Q: The target is a DUF3024 domain-containing protein: MAFSEIELKRCEKALAQFLEHRRPPVHIRDQLDFSYRITGHSVEIFEVRPDWHNPALKRELPVAKATYVRTRNHWKLFWMRQDLKWHSYAPNSVFKTLAALLDVVDSDEYGCFFG

The starting binder is a nanobody: QVQLQESGGGLVQPGGSLRLSCAASGFPNSFRYMSWVRQAPGEGREWVSVIIGPGGLPYYVDSVKGRFTIARDNVKNTLYLLMDSLKSDDTAVYYCAKVEFRGGELVFKYWGQGTQVTVSS

In silico complex, binder last:
Amino acid sequence: MAFSEIELKRCEKALAQFLEHRRPPVHIRDQLDFSYRITGHSVEIFEVRPDWHNPALKRELPVAKATYVRTRNHWKLFWMRQDLKWHSYAPNSVFKTLAALLDVVDSDEYGCFFG
Amino acid sequence: QVQLQESGGGLVQPGGSLRLSCAASGFPNSFRYMSWVRQAPGEGREWVSVIIGPGGLPYYVDSVKGRFTIARDNVKNTLYLLMDSLKSDDTAVYYCAKVEFRGGELVFKYWGQGTQVTVSS
């Protein structure tokens, strides 16, 4: 089940604030920036980099995933490990709001997202 | 806890070479955004090189381009700075640092203790 228009605007506002806070210097952005994608009730945050073999193409490197659980009215946080699979964020995987979840991603206390 | 430990500094003649190492621990994944930063006596800290992860070209301050090379070993979780054609102006304490991006700027979150490089003229 997809987000309503109001719910989408809330998600996009929180994500825009988070990404602007995390943006690299302008001169690095050709080699590295950040973006997000919303699919169903999941938000994925990823690095955007040029493809090594064809720099005209972009590649995405997963960083974090946040999934809204409507029946529980909360968000679950996942991180991408070296096995290239999403794993629940063991320190604290459940958040009341997307903004609170994104604050934990930004702090990256254990180096799970940006290490 | 993230910990960074530099080694490989020493006394070298002008024109000589050194390889600095930075052992990183406490990262659950391989590190992506790292830097070498130096501080000459009585001076502020100056970033020397920045690496932004796989597939990205490293960045160097102009004074070291063509002489220094930043590299990493993801298996050993170790960052290197290969220093060639050393000059007296390169004399400094060299720090390994974890980089973050904040509002379009570089910020250094974790620091090693530093390793001394002395180039005697």
């Amino acid at each position: 089940m997809a987000f309503s228009e109001i719910e989408l605007k809330r998600c996009e506002k929180a994500l825009a604030q988070f990404l602007e806070h995390r943006r690299p210097p302008v001169h690095i952005r050709d080699q590295l920036d950040f973006s997000y994608r919303i699919t169903g009730h999941s938000v994925e945050i990823f690095e955007v980099r040029p493809d090594w073999h064809n720099p005209a193409l972009k590649r995405e490197l997963p960083v974090a995933k946040a999934t809204y659980v409507r029946t529980r009215n909360h968000w679950k946080l996942f991180w991408m490990r070296q096995d290239l699979k999403w794993h629940s964020y063991a320190p604290n995987s459940v958040f009341k709001t997307l903004a609170a979840l994104l604050d934990v991603v930004d702090s990256d206390e254990y180096g799970c997202f940006f290490g | 806890q993230v910990q960074l430990q530099e080694s490989g500094g020493g006394l070298v003649q002008p024109g000589g070479s050194l390889r600095l190492s930075c052992a990183a621990s406490g990262f659950p994944n391989s590190f992506r955004y790292m830097s070498w930063v130096r501080q000459a006596p009585g001076e502020g800290r100056e970033w020397v090189s920045v690496i932004i992860g796989p597939g990205g070209l490293p960045y160097y301050v102009d004074s070291v381009k063509g002489r220094f090379t930043i590299a990493r070993d993801n298996v050993k979780n170790t960052l290197y700075l290969l220093m060639d054609s050393l000059k007296s102006d390169d004399t400094a304490v060299y720090y390994c640092a974890k980089v973050e991006f904040r509002g379009g700027e570089l910020v250094f979150k974790y620091w090693g203790q530093g390793t001394q490089v002395t180039v005697s003229s």

Where do they meet?

A: With both chains numbered sequentially, CDR1 lies against target W79 and the C-terminal tail, Y110 to G115. CDR2 faces target I28, L32 and R49, and CDR3 follows target H21 to P25. All structures and effects on binding here are a prediction model's presumably reasonable guesses, not measurements.

Q: Each step alters the incumbent, the best design so far. What does E100Q in CDR3 do?

A: It is predicted to be harmful. Binder E100 forms a salt bridge with target R22, which neutral glutamine only grazes, so the charge probably matters.

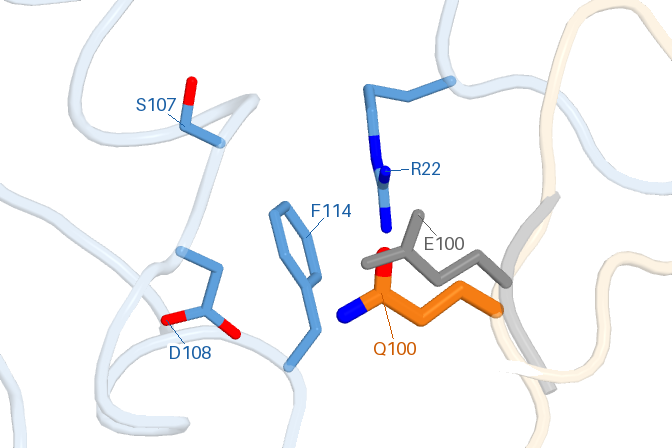
E100Q near target R22, D108 and F114, with the old side chain gray, the new orange and target residues blue. Throughout, dashed lines are the polar contacts of just the one model drawn; the text follows the consensus of the predictions, so the two can differ.

Q: What about S30I with F31I in CDR1?

A: The pair scores far below the start. Binder S30 hardly reaches the target, while F31 shares a backbone hydrogen bond with target G115. The variant has no reliable placement, and neither substitution can be blamed alone.

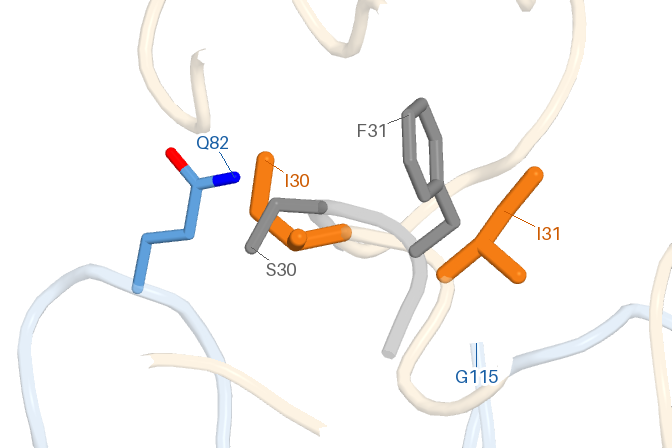
S30I and F31I near target Q82 and G115.

Q: And G55E in CDR2?

A: It scores below the incumbent. Where glycine skims target Q31 and W52, glutamate forms a salt bridge with target R59. However, CDR1 loses packing against target W79, E47 and F34, which may outweigh that gain.

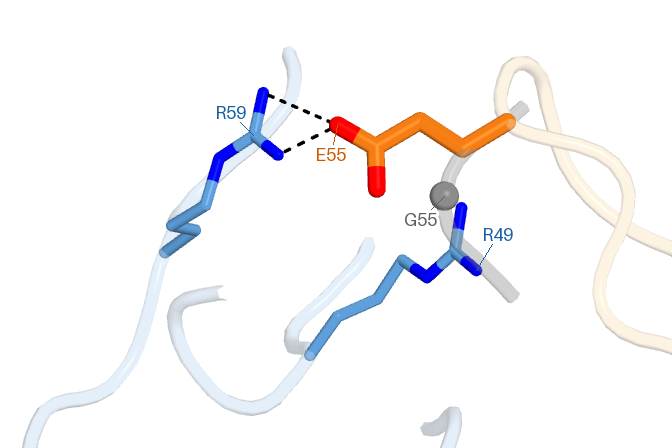
G55E near target R49 and R59, with the old binder laid onto the new pose.

Q: How do N29L and Y33V in CDR1 fare?

A: Together they are predicted to be harmful. Leucine loses asparagine's hydrogen bonds to the backbone of target M80 and C112. Valine loses tyrosine's aromatic packing and its hydrogen bond to target E47. The binder also shifts, and either substitution could be responsible.

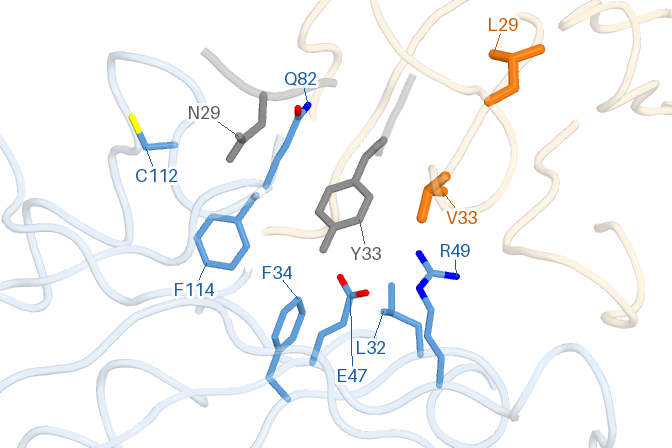
N29L and Y33V near target L32, E47, C112 and F114.

Q: What does P54I do in CDR2?

A: It scores below the incumbent. The proline's backbone hydrogen-bonds to target R49, whereas isoleucine merely brushes that residue, apparently gaining nothing in exchange.

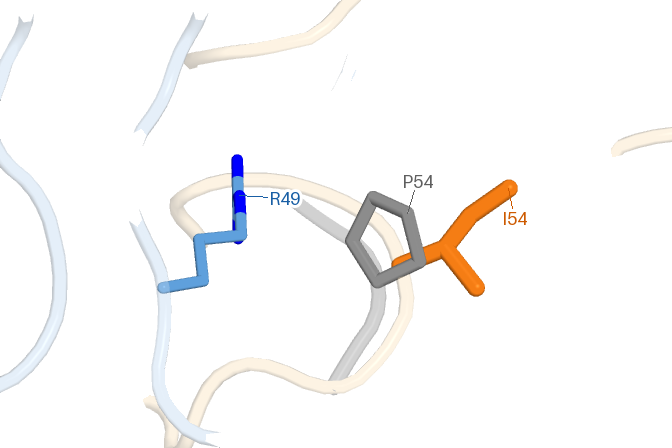
P54I beside target R49.

Q: Suppose F31N and R32T in CDR1 come with F101Y in CDR3?

A: That is predicted to be very harmful. In the incumbent, binder F31 and R32 bond to the backbone of target G115, R32 pairs with target E47, and F101 rests on target P24, P25, L32 and F34. No dependable complex emerges to show which change matters.

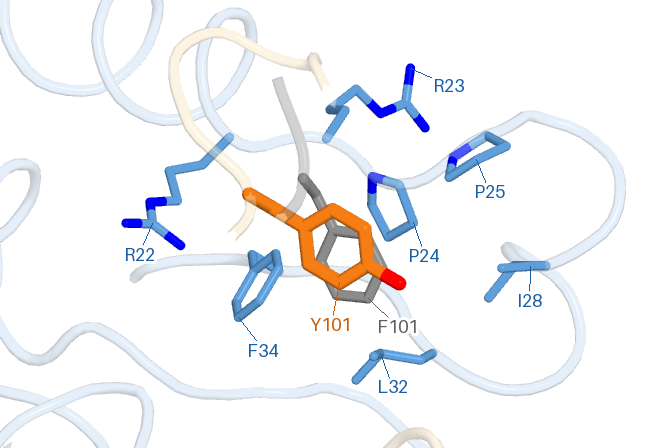
F101Y near target P24, P25, L32 and F34, with the variant laid onto the earlier pose.

Q: And P28F in CDR1?

A: It scores far below the incumbent. Binder P28 nestles against target W79, Y110, G111 and C112. Phenylalanine may be too bulky there, though the variant's placement is too uncertain to tell.

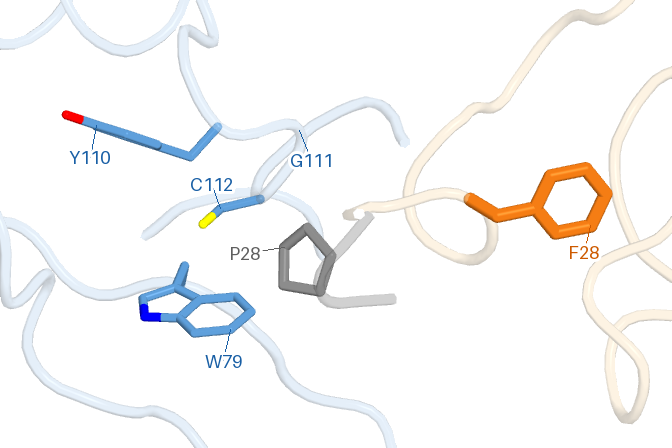
P28F near target W79, Y110 and C112, with the variant laid onto the earlier pose.

Q: What about Y59M in CDR2?

A: It is predicted to be harmful, so the start remains the incumbent. Tyrosine covers target H27 and I28, while methionine keeps only I28, suggesting that a broad ring suits this surface.

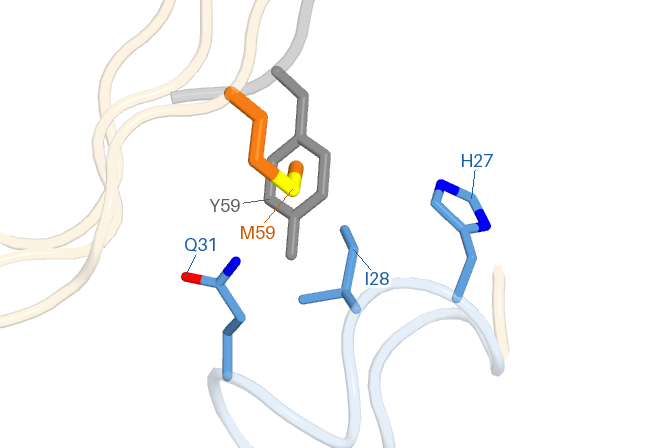
Y59M near target H27, I28 and Q31.

Q: What happens when I52L, P54I and G55E are combined in CDR2?

A: The trio scores above the start and becomes the incumbent. Leucine keeps target L32 but gives up I28, Q31 and a backbone bond to R49. Binder I54 now lies against target E47 and L61, its backbone bonding to E47. Binder E55 touches target L61 and forms salt bridges with R49 and R59. Meanwhile, binder R32 trades target E47 for F113 and F114.

Since P54I and G55E each score below the start alone, the benefit seems to depend on context, perhaps a reseating of the loop. No step isolates I52L.

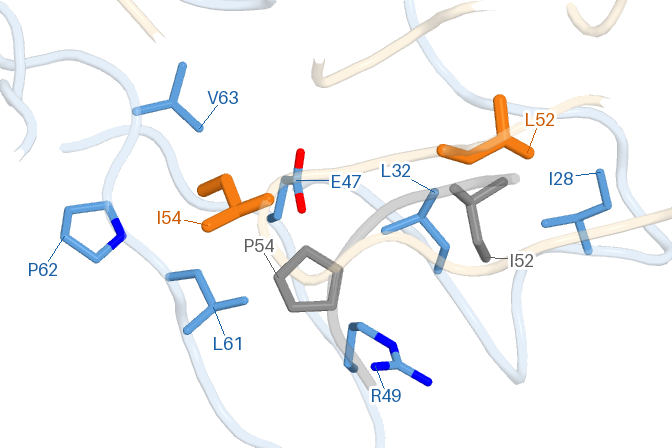
I52L and P54I near target L32, E47, R49 and L61.

Q: How does G103T in CDR3 fare?

A: It is predicted to be helpful and is carried forward. Threonine keeps glycine's backbone hydrogen bond to target H21, so that contact does not explain the gain. Binder F101 picks up packing on target L32 and F34, and binder L106 on target P25. The loop may sit better, although binder K98 and K109 each lose contact with a target neighbor.

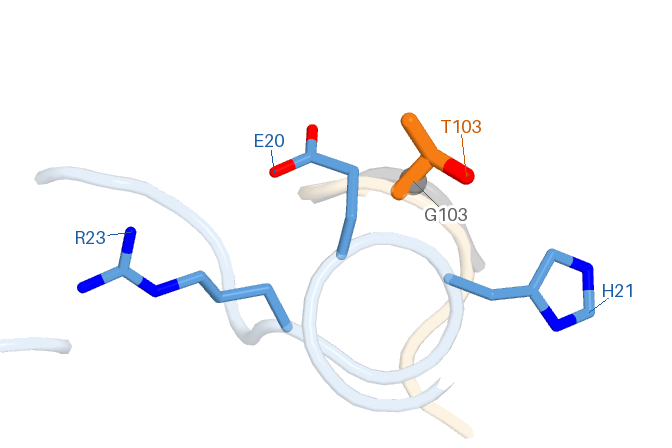
G103T near target E20, H21 and R23.

Q: What about P28F in CDR1 with G104Y in CDR3?

A: This step scores far below the incumbent. Phenylalanine exchanges packing on target G111 for a backbone bond to Y110. Tyrosine reaches target E20 and R29 but loses glycine's backbone bond to target R23. Binder R32 also lets go of target F113 and F114. P28F is suspect from its earlier result, while G104Y's share is unknown.

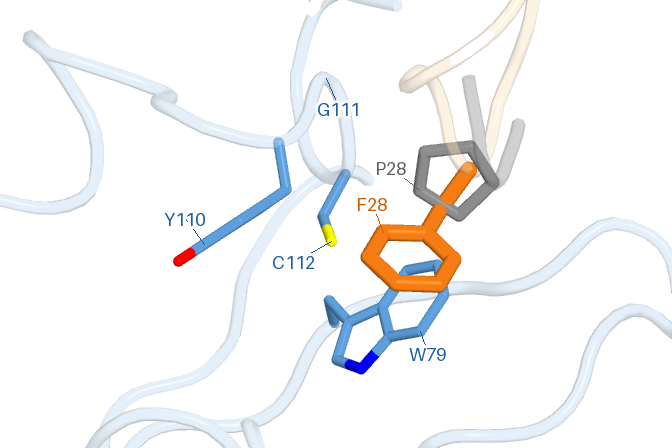
P28F near target W79, Y110, G111 and C112.

Q: And Y33K in CDR1?

A: It is predicted to be very harmful. Tyrosine hydrogen-bonds to target E47 and leans on F114. Lysine instead bonds to the backbone of target F114 and G115, bringing its positive charge near target R22. Repulsion and the missing ring are plausible causes, and binder P28 loses much of its packing too.

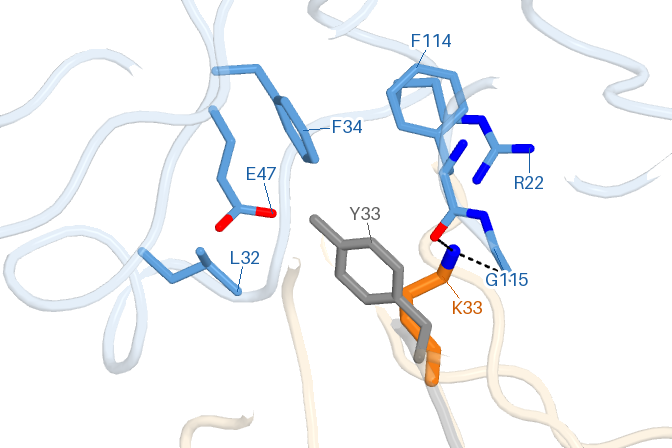
Y33K near target R22, E47, F114 and G115.

Q: What does R102Y do in CDR3?

A: It scores below the incumbent. The arginine, although close to target R22, now makes a salt bridge with target D106 and a hydrogen bond to H21. Tyrosine keeps only the packing against H21, and binder G104 loses its bond to target R23. Those polar contacts seem worth more than relief from repulsion.

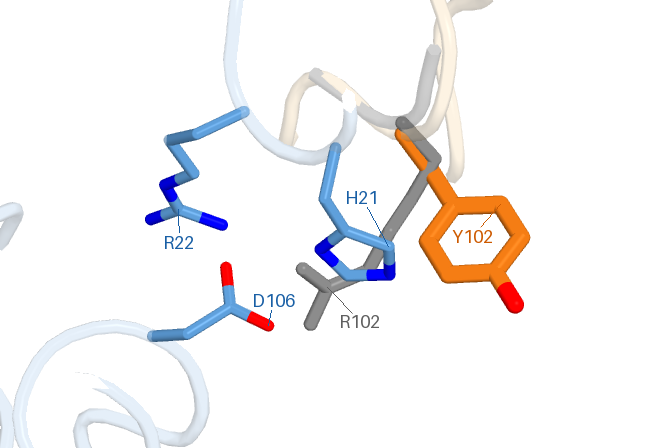
R102Y near target H21, R22 and D106.

Q: How about Y33I in CDR1 with K98T in CDR3?

A: They score far below the incumbent. Both original residues hold target F114, tyrosine by packing and lysine by a hydrogen bond to its backbone. Shorter side chains may not reach, but the variant cannot be placed with confidence.

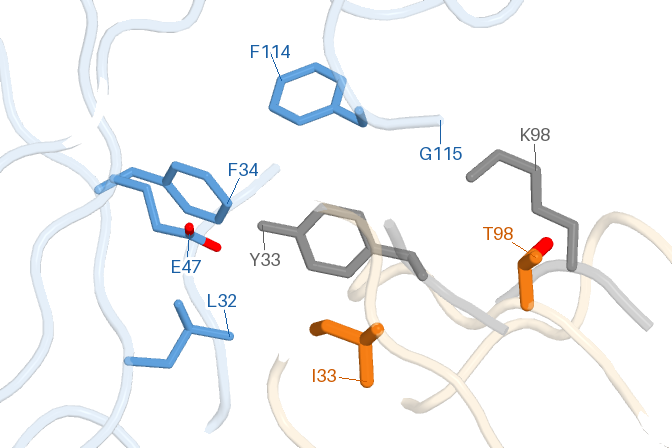
Y33I and K98T near target E47, F114 and G115.

Q: And K98M with R102Y, both in CDR3?

A: The pair is predicted to be very harmful. Methionine cannot donate lysine's hydrogen bond to target F114, tyrosine cannot form arginine's salt bridge, and no trustworthy pose results. The drop exceeds that for R102Y alone, suggesting that binder K98 matters.

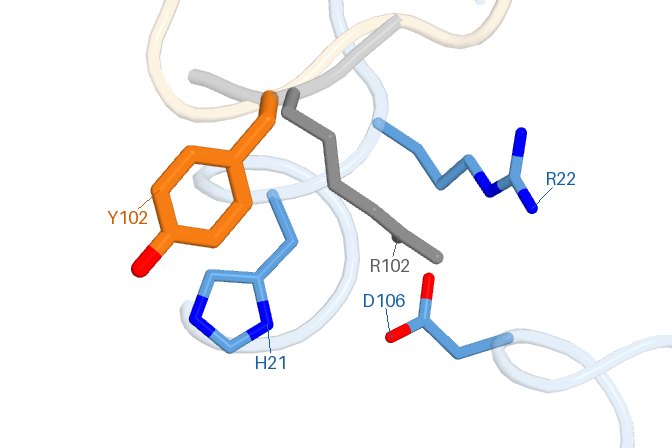
R102Y beside target H21, R22 and D106.

Q: What do P28A and F31L do in CDR1?

A: They score above the incumbent and are kept. Alanine retains proline's packing on target W79 and C112 and adds a backbone bond to Y110. Leucine, like phenylalanine, only grazes target G115. Binder N29 gains a backbone bond to target G111 and packing on C112.

Both new bonds also appear with P28F and G104Y, so they cannot be the whole explanation. Small alanine may allow them at less cost, but its effect is inseparable from F31L's.

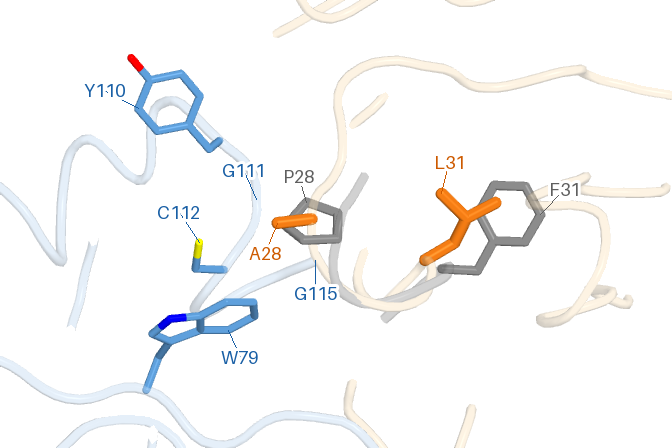
P28A and F31L near target W79, Y110, C112 and G115.

Q: Which design is best overall?

A: The one carrying P28A, F31L, I52L, P54I, G55E and G103T. It scores far above the start and has a confidently predicted interface: QVQLQESGGGLVQPGGSLRLSCAASGFANSLRYMSWVRQAPGEGREWVSVILGIEGLPYYVDSVKGRFTIARDNVKNTLYLLMDSLKSDDTAVYYCAKVEFRTGELVFKYWGQGTQVTVSS

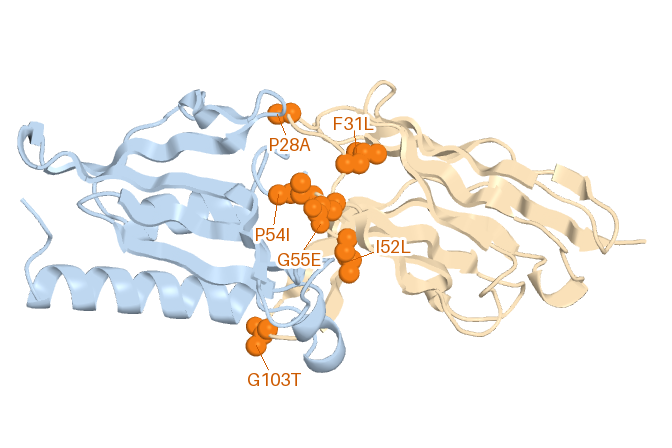
The final complex, with the target pale blue, the binder pale orange and side chains that differ from the start as orange spheres.

Q: So what does this target want from a binder?

A: In CDR1, the predictions favor a compact residue at 28 against target W79 and C112, N29 bonding to the target backbone, R32 along the tail, and Y33 linking target E47 and F114. In CDR2, they favor aliphatic L52 and I54 together with acidic E55, which faces target R49 and R59, plus aromatic Y59 on target I28.

In CDR3, they favor K98 bonding to the tail's backbone, a negative charge at 100 opposite target R22, and F101 on the hydrophobic patch around target P24 and L32. Binder R102 and T103 are preferred beside target H21.

They disfavor a bulky ring at binder position 28, lysine at 33, removing the charge at 100 or 102, and making P54I or G55E alone.